# Fitting a helical minibinder to an HxlR-type protein

The surface covered by this binder belongs to an HTH hxlR-type domain-containing protein. It combines a stretch near the target's N terminus, where charged and nonpolar residues mingle, with the largely nonpolar face of a later helix and part of the C-terminal tail. The binder, a 67-residue minibinder, lays two helices across it.

Target sequence: MAALDLFGRRWSLRVVWELHEGALGFRALRRCCGDMSSSVLRQRLVELNEARLVHQTPEGHYALTTLGRQAHTALRPLVDWSATWANELAEHSSEHPSEHSSDHGAAAADAPDIP

Starting binder: SRKARRIKEQIKVVRKAKKELRKMYKKRMKEAKNPKEKKLIKYFFMILFEVFEIQLDILKKALKAEQ

Structure prediction before any mutation:
Amino acid sequence: MAALDLFGRRWSLRVVWELHEGALGFRALRRCCGDMSSSVLRQRLVELNEARLVHQTPEGHYALTTLGRQAHTALRPLVDWSATWANELAEHSSEHPSEHSSDHGAAAADAPDIP
Amino acid sequence: SRKARRIKEQIKVVRKAKKELRKMYKKRMKEAKNPKEKKLIKYFFMILFEVFEIQLDILKKALKAEQ
Repeated sequence: MAALDLFGRRWSLRVVWELHEGALGFRALRRCCGDMSSSVLRQRLVELNEARLVHQTPEGHYALTTLGRQAHTALRPLVDWSATWANELAEHSSEHPSEHSSDHGAAAADAPDIP
Repeated sequence: SRKARRIKEQIKVVRKAKKELRKMYKKRMKEAKNPKEKKLIKYFFMILFEVFEIQLDILKKALKAEQ
């Protein structure tokens, strides 16, 4: 549940992924994510630091801890497998493209917004 | 090239899979019985969407390298 609560928030997983090749500054991280506000990125970095996955270097950049690199290593097979899964989902959906009803779902507090 | 063509095709596949995942998400949210279940559905699907976004980034970088 703790891992789901942490990684189920938008951008948390993406931040861990983007840091796997080396430390990045705040602006570079925000640029990788496109639409993320500065306040959201700051919040995600605090959460990831409290979870001991991310830390700041002396230069003020953000880097994965040893535990954060282990989390990235654990994530990699899922990303690799996702190509196979995408093929399966795309094959099964090709028959009926006519869904276009407008839905207005209200999100619960603390729940992530799906892009 | 042949490699670039394969990469473009895979990008289309992942984009189509994201659309299917969104349909599954909407269906599961309509079926959810309480706020706790809705929160778990949102967390789970957010992880899956983020994984597909990472995959698209890998593919787009690979396509750029082939051009």

Every structure here is computed, and every verdict on binding comes from a prediction of the interface, with nothing measured.

At the start, binder helix 1 follows the target from W85 to S93. Binder helix 2 spans the N-terminal stretch, from target L4 to E18, and also meets the helix containing target L78 to L89. Each variant is made from the parent sequence, meaning the best design so far. Mutations always refer to the binder, and target residues are identified as such.

## Polar contacts and the interface rim

In the model, V13I+E50D+Q55K appears to compromise binding. The binder's Q55 hydrogen-bonds to target S82 and the backbone of target V79, whereas lysine only grazes them. I13 keeps the valine's contacts and D50 adds a hydrogen bond to the backbone of target W11, but binder Q10 loses its bond to target N87. Giving up the glutamine amide at 55, which can both donate and accept hydrogen bonds, is one plausible cost.

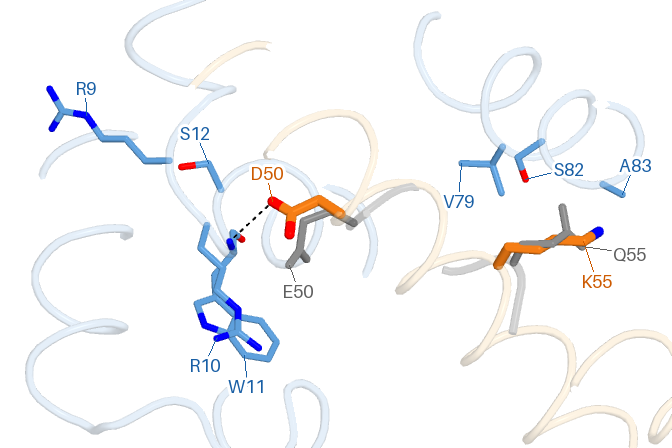
E50D and Q55K are shown with old side chains in gray, new ones in orange, and target residues, including R10, W11, V79 and S82, in blue. Dashes in these pictures mark polar contacts in a single prediction; the text counts only contacts that most of the models share.

M24W+K42H, compared with the parent sequence, is predicted to preserve affinity. H42 settles against target I114, which the lysine hardly reaches, while the bulky W24 merely trades a glancing contact with target L89 for one with target W85. Polar contacts appear elsewhere, including a salt bridge from binder E50 to target R10, but bring no clear advantage. The starting design remains the parent.

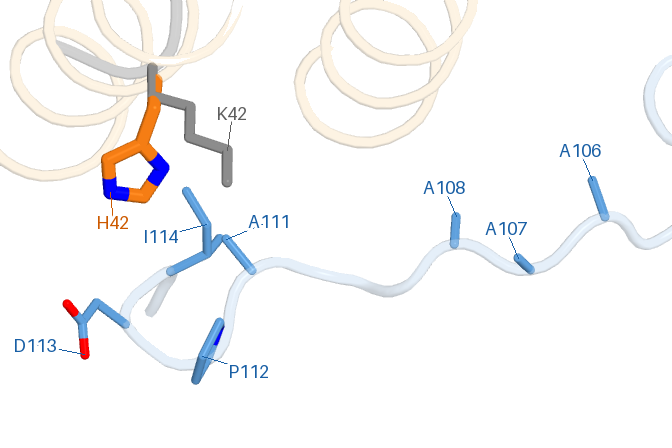
K42H is shown with the target's tail, including P112, D113 and I114.

Set against the parent sequence, K16I+K26R+K42T is computed to bind better. I16 rests on target A90, as the lysine does, and a nonpolar side chain may suit that alanine better. R26 and T42 only brush the target. Elsewhere, binder E50 pairs with target R10 and binder E53 meets target P115, while the bond from binder Q10 to target N87 disappears. No single mutation can be credited, and all three pass into the new parent sequence.

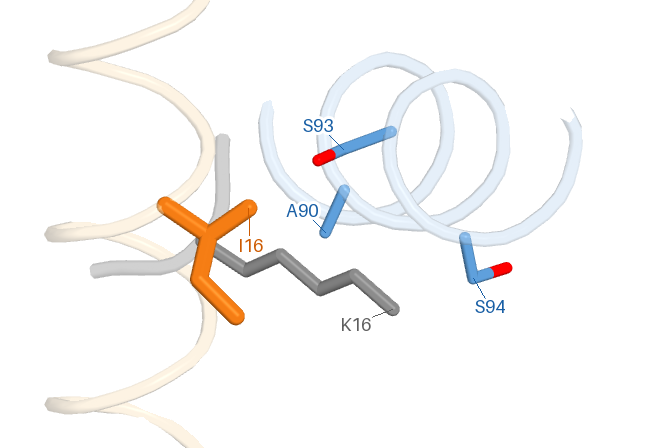
K16I is shown beside target A90, S93 and S94.

## The target's N-terminal stretch

The binder is altered by Y43Q+E50D, and its predicted grip loosens. Q43 retains the tyrosine's hydrogen bond to target D5, with less packing there. D50 keeps the salt bridge to target R10 and adds hydrogen bonds to the backbone of target W11 and L13. However, binder R22 loses its bond to target P115, and binder F49 leaves target I114 and P115. These losses at the tail may outweigh the local gains.

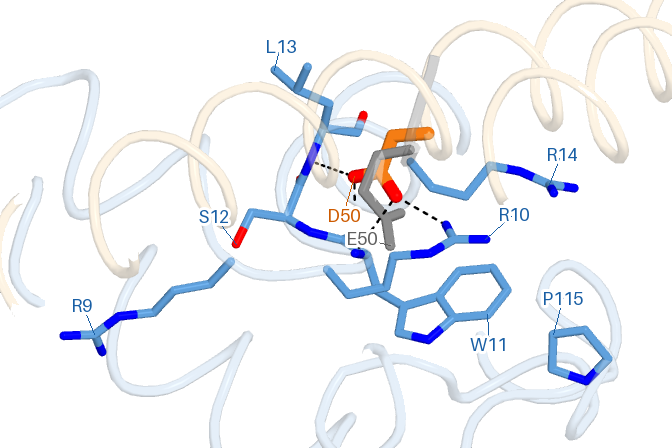
E50D is shown among target R10, W11, L13 and R14.

According to the calculation, Y43T+I47G appears to compromise binding severely. In the parent, binder Y43 covers target L4, D5 and G8, and binder I47 covers target F7, G8 and L13. Threonine and glycine scarcely reach these residues, and the hydrogen bond to target D5 is gone. The likely costs are an unfilled patch and a less stable helix, since glycine makes the backbone more flexible.

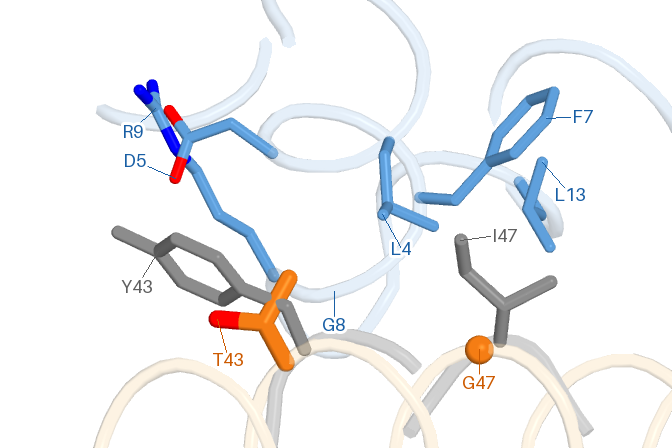
Y43T and I47G are shown facing target L4, D5, F7, G8 and L13.

K19R+Y43Q, relative to the parent sequence, is predicted to enhance affinity. R19 reaches target D103, where the lysine has no steady contact, bringing a positive side chain to an acidic one. Q43 is long enough to keep the tyrosine's contacts with target L4 and G8 and its hydrogen bond to target D5. The gain comes even though binder E50 loses its salt bridge to target R10, and both mutations are carried forward. This casts suspicion on E50D in the earlier pairing with Y43Q, although K19R could be masking a cost.

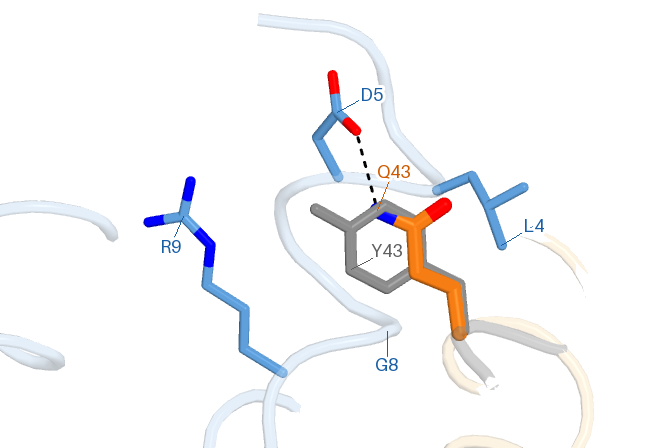
Y43Q is shown with target L4, D5, G8 and R9.

## The middle of helix 2 and the target's tail

Against this updated parent, R22Y+T42R+L48Q is computed to bind far worse. Y22 lies against target A108 and A109, giving up the arginine's hydrogen bond to the backbone of target P115, although R42 forms one there instead. Q48 still meets target W85, but puts a polar amide where leucine offers hydrocarbon to the ring. Binder Q55 also loses its bonds to target V79 and S82. Several of these changes could contribute.

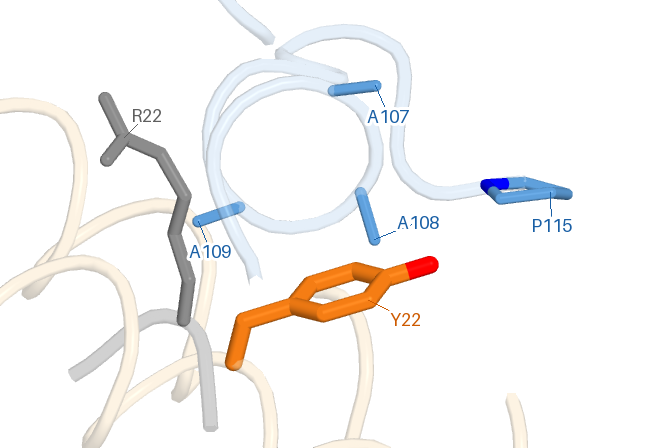
R22Y is shown near target A107, A108, A109 and P115.

With R22Q+I47A+L48G, the binder's modelled hold on the target weakens. Q22 bonds to the target's backbone at A111 in place of P115. A47 and G48 are too small to maintain close contact with target F7, L13 and W85, and binder V51 separates from target V79. Thinning the nonpolar face of helix 2 is the simplest explanation.

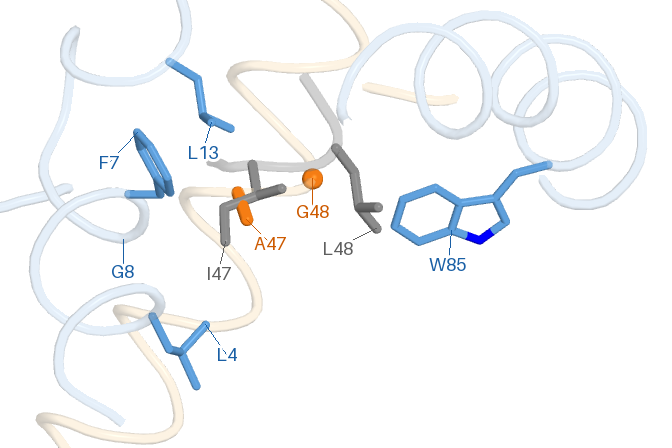
I47A and L48G are shown opposite target F7, G8, L13 and W85.

In the prediction, L40M+I47L+Q55E appears to impair binding. Position 40 stays at the fringe of target L4. Leucine at 47 matches isoleucine in size but branches differently, and it loses the close fit to target F7, G8 and L13. E55 loses the glutamine's hydrogen bonds, consistent with a carboxylate being unable to donate to a backbone carbonyl. Even conservative mutations can remove useful shape or chemistry.

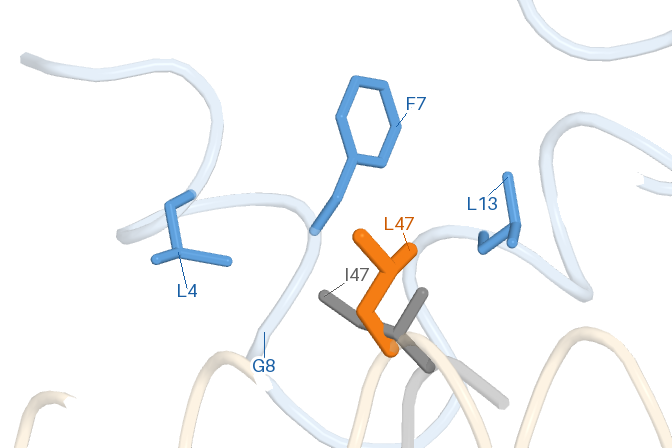
I47L is shown with target L4, F7, G8 and L13.

L21F+E53R, compared with the parent sequence, is predicted to reduce affinity sharply. F21 contacts target W85, as the leucine does. Position 53, however, leaves target P115 and brings a positive charge close to target R10, while binder Q43 and I47 lose contact with target G8. Charge repulsion is a reasonable inference, though the larger ring at 21 may share the blame.

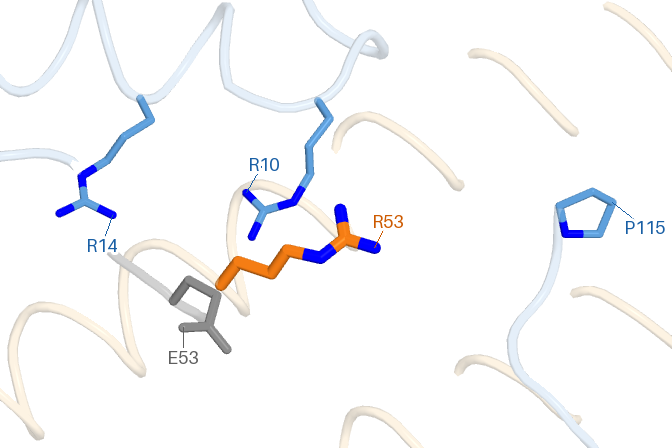
E53R is shown with target R10, R14 and P115.

Set beside the parent, R22Y+L48Q+E50D comes out far worse in predicted binding. D50 gains a salt bridge to target R10 and a bond to the backbone of target W11. These evidently do not compensate for the other changes: Y22 exchanges the arginine's contacts for one with target P112, and Q48 again presents an amide to target W85.

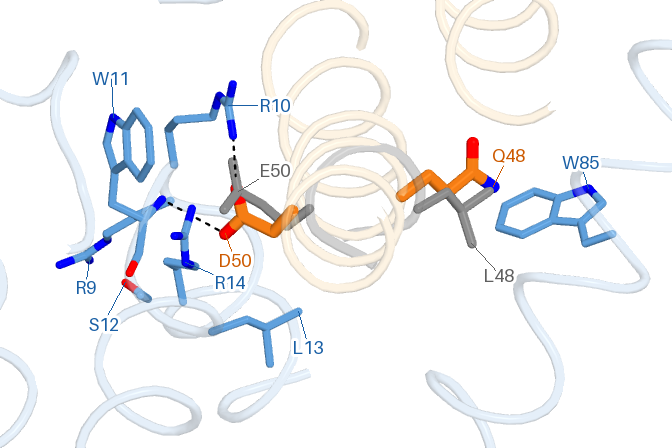
E50D and L48Q are shown with target R10, W11, L13 and W85.

The binder is altered by R22Y+L48Q alone, and its predicted grip loosens greatly. As before, Y22 meets target P112 without the bond to target P115, and Q48 stays against target W85. This pair is therefore enough for a large loss without T42R or E50D, although the variant cannot divide the cost between its two mutations.

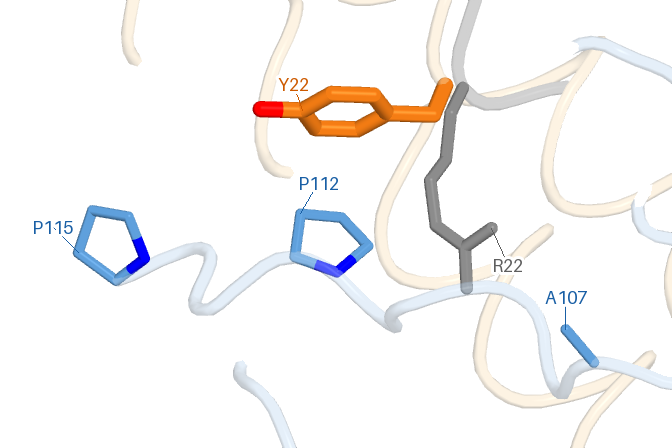
R22Y is shown beside target A107, P112 and P115.

As modelled, Q10A+K39L+L48R appears to compromise binding heavily. A10 gives up the hydrogen bond to target N87, and L39 loses a marginal contact with target D5. R48 remains against target W85, while binder Q55 loses its hydrogen bonds. An earlier variant improves despite losing the Q10 bond, so position 48 is the stronger suspect. Arginine can interact favorably with tryptophan, but this site seems to prefer a nonpolar partner.

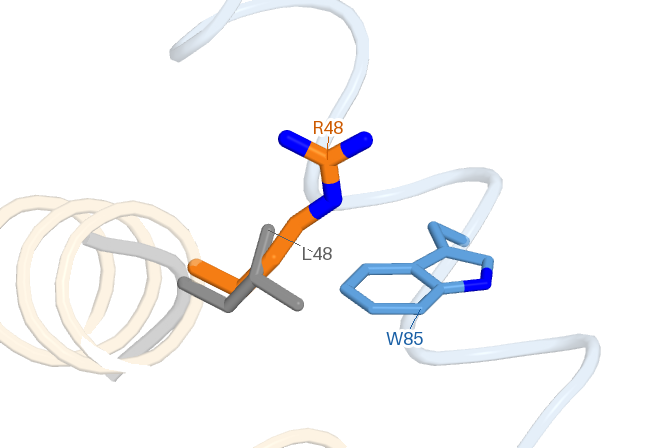
L48R is shown next to target W85.

R22Y+L59D is expected to reduce affinity relative to the parent sequence. Y22 now lies on target I114, again without the arginine's backbone bond. Position 59 has no steady target contact before or after, so direct contacts cannot explain any part it plays, though nearby binder Q55 loses its bond to target V79. The decline is smaller than with R22Y+L48Q, which supports a substantial cost for L48Q.

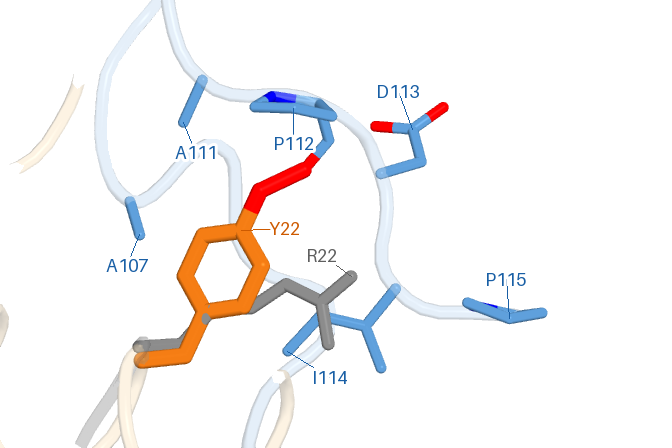
R22Y is shown along the target's tail, including A107, P112, I114 and P115.

## Along the length of helix 2

Judged against the parent, E50D+V51I is computed to bind worse. I51 retains the valine's contacts with target L78 and V79. D50 again adds polar bonds to target R10 and W11, while binder M46 loses target I114. The shorter aspartate may shift the helix or destabilize it, since it favors helices less than glutamate does. Crowding by I51 is also possible.

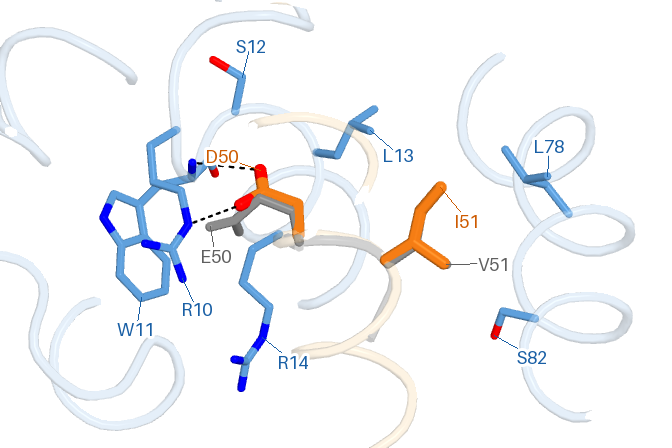
E50D and V51I are shown with target R10, W11, L13, L78 and S82.

When the binder takes on Q43M+F49W+D57T, its modelled grip slackens. M43 covers target L4, D5 and G8 but lacks the glutamine's hydrogen bond. W49 loses the phenylalanine's contacts with target I114 and P115, and T57 replaces a salt bridge to target R14 with a hydrogen bond. Binder K61 also loses its salt bridge to target E18. Each mutation gives something up, so the cost may be shared.

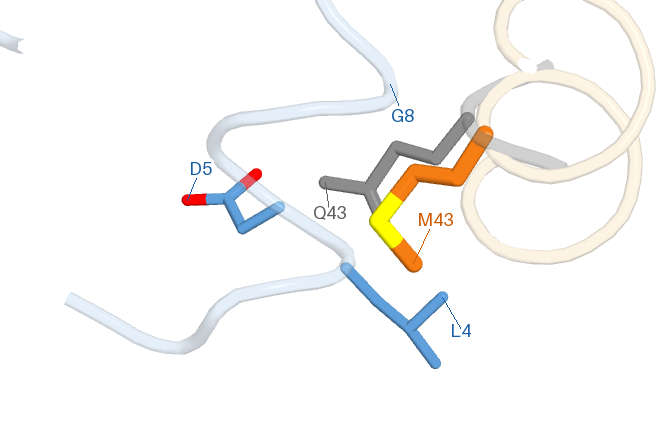
Q43M is shown with target L4, D5 and G8.

## The whole interface

The best design carries K16I+K19R+K26R+K42T+Y43Q. It is predicted to bind better than the starting design, and its interface is modelled with confidence.

Final binder: SRKARRIKEQIKVVRIAKRELRKMYRKRMKEAKNPKEKKLITQFFMILFEVFEIQLDILKKALKAEQ

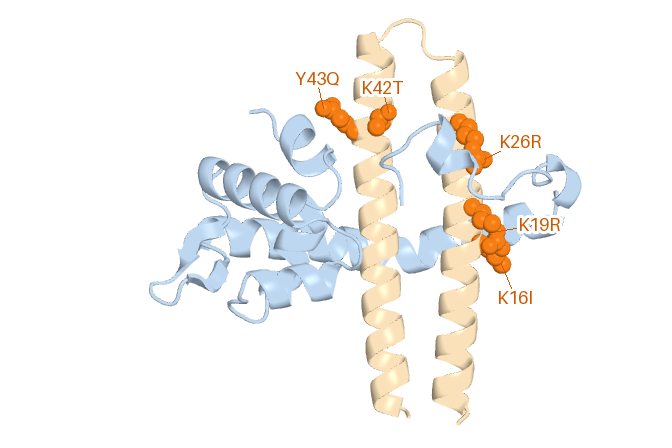
The final complex is shown with the target in pale blue, the binder in pale orange, and side chains that differ from the start as orange spheres.

The predictions favor a well-fitted nonpolar center on binder helix 2, with isoleucine at 47 against target F7, G8 and L13, and leucine at 48 against target W85. Binder V51 and F52 continue this surface, and binder F49 meets the target's tail. Around it, they favor glutamine at 55 for hydrogen bonds to target V79 and S82, and glutamine or tyrosine at 43 to reach target D5. At the rim, the preferred design has isoleucine at 16 on target A90, arginines at 19 and 22 toward the target's C-terminal region, and aspartate at 57 opposite target R14.

The predictions disfavor small side chains at 47 and 48, leucine at 47, polar or charged residues at 48, a charge at 55, tyrosine at 22, and a positive residue at 53 near target R10. They also favor glutamate over aspartate at 50, despite the extra bonds that aspartate makes. Because every variant combines mutations, these preferences are inferences, best supported where they recur, as at positions 47, 48 and 50.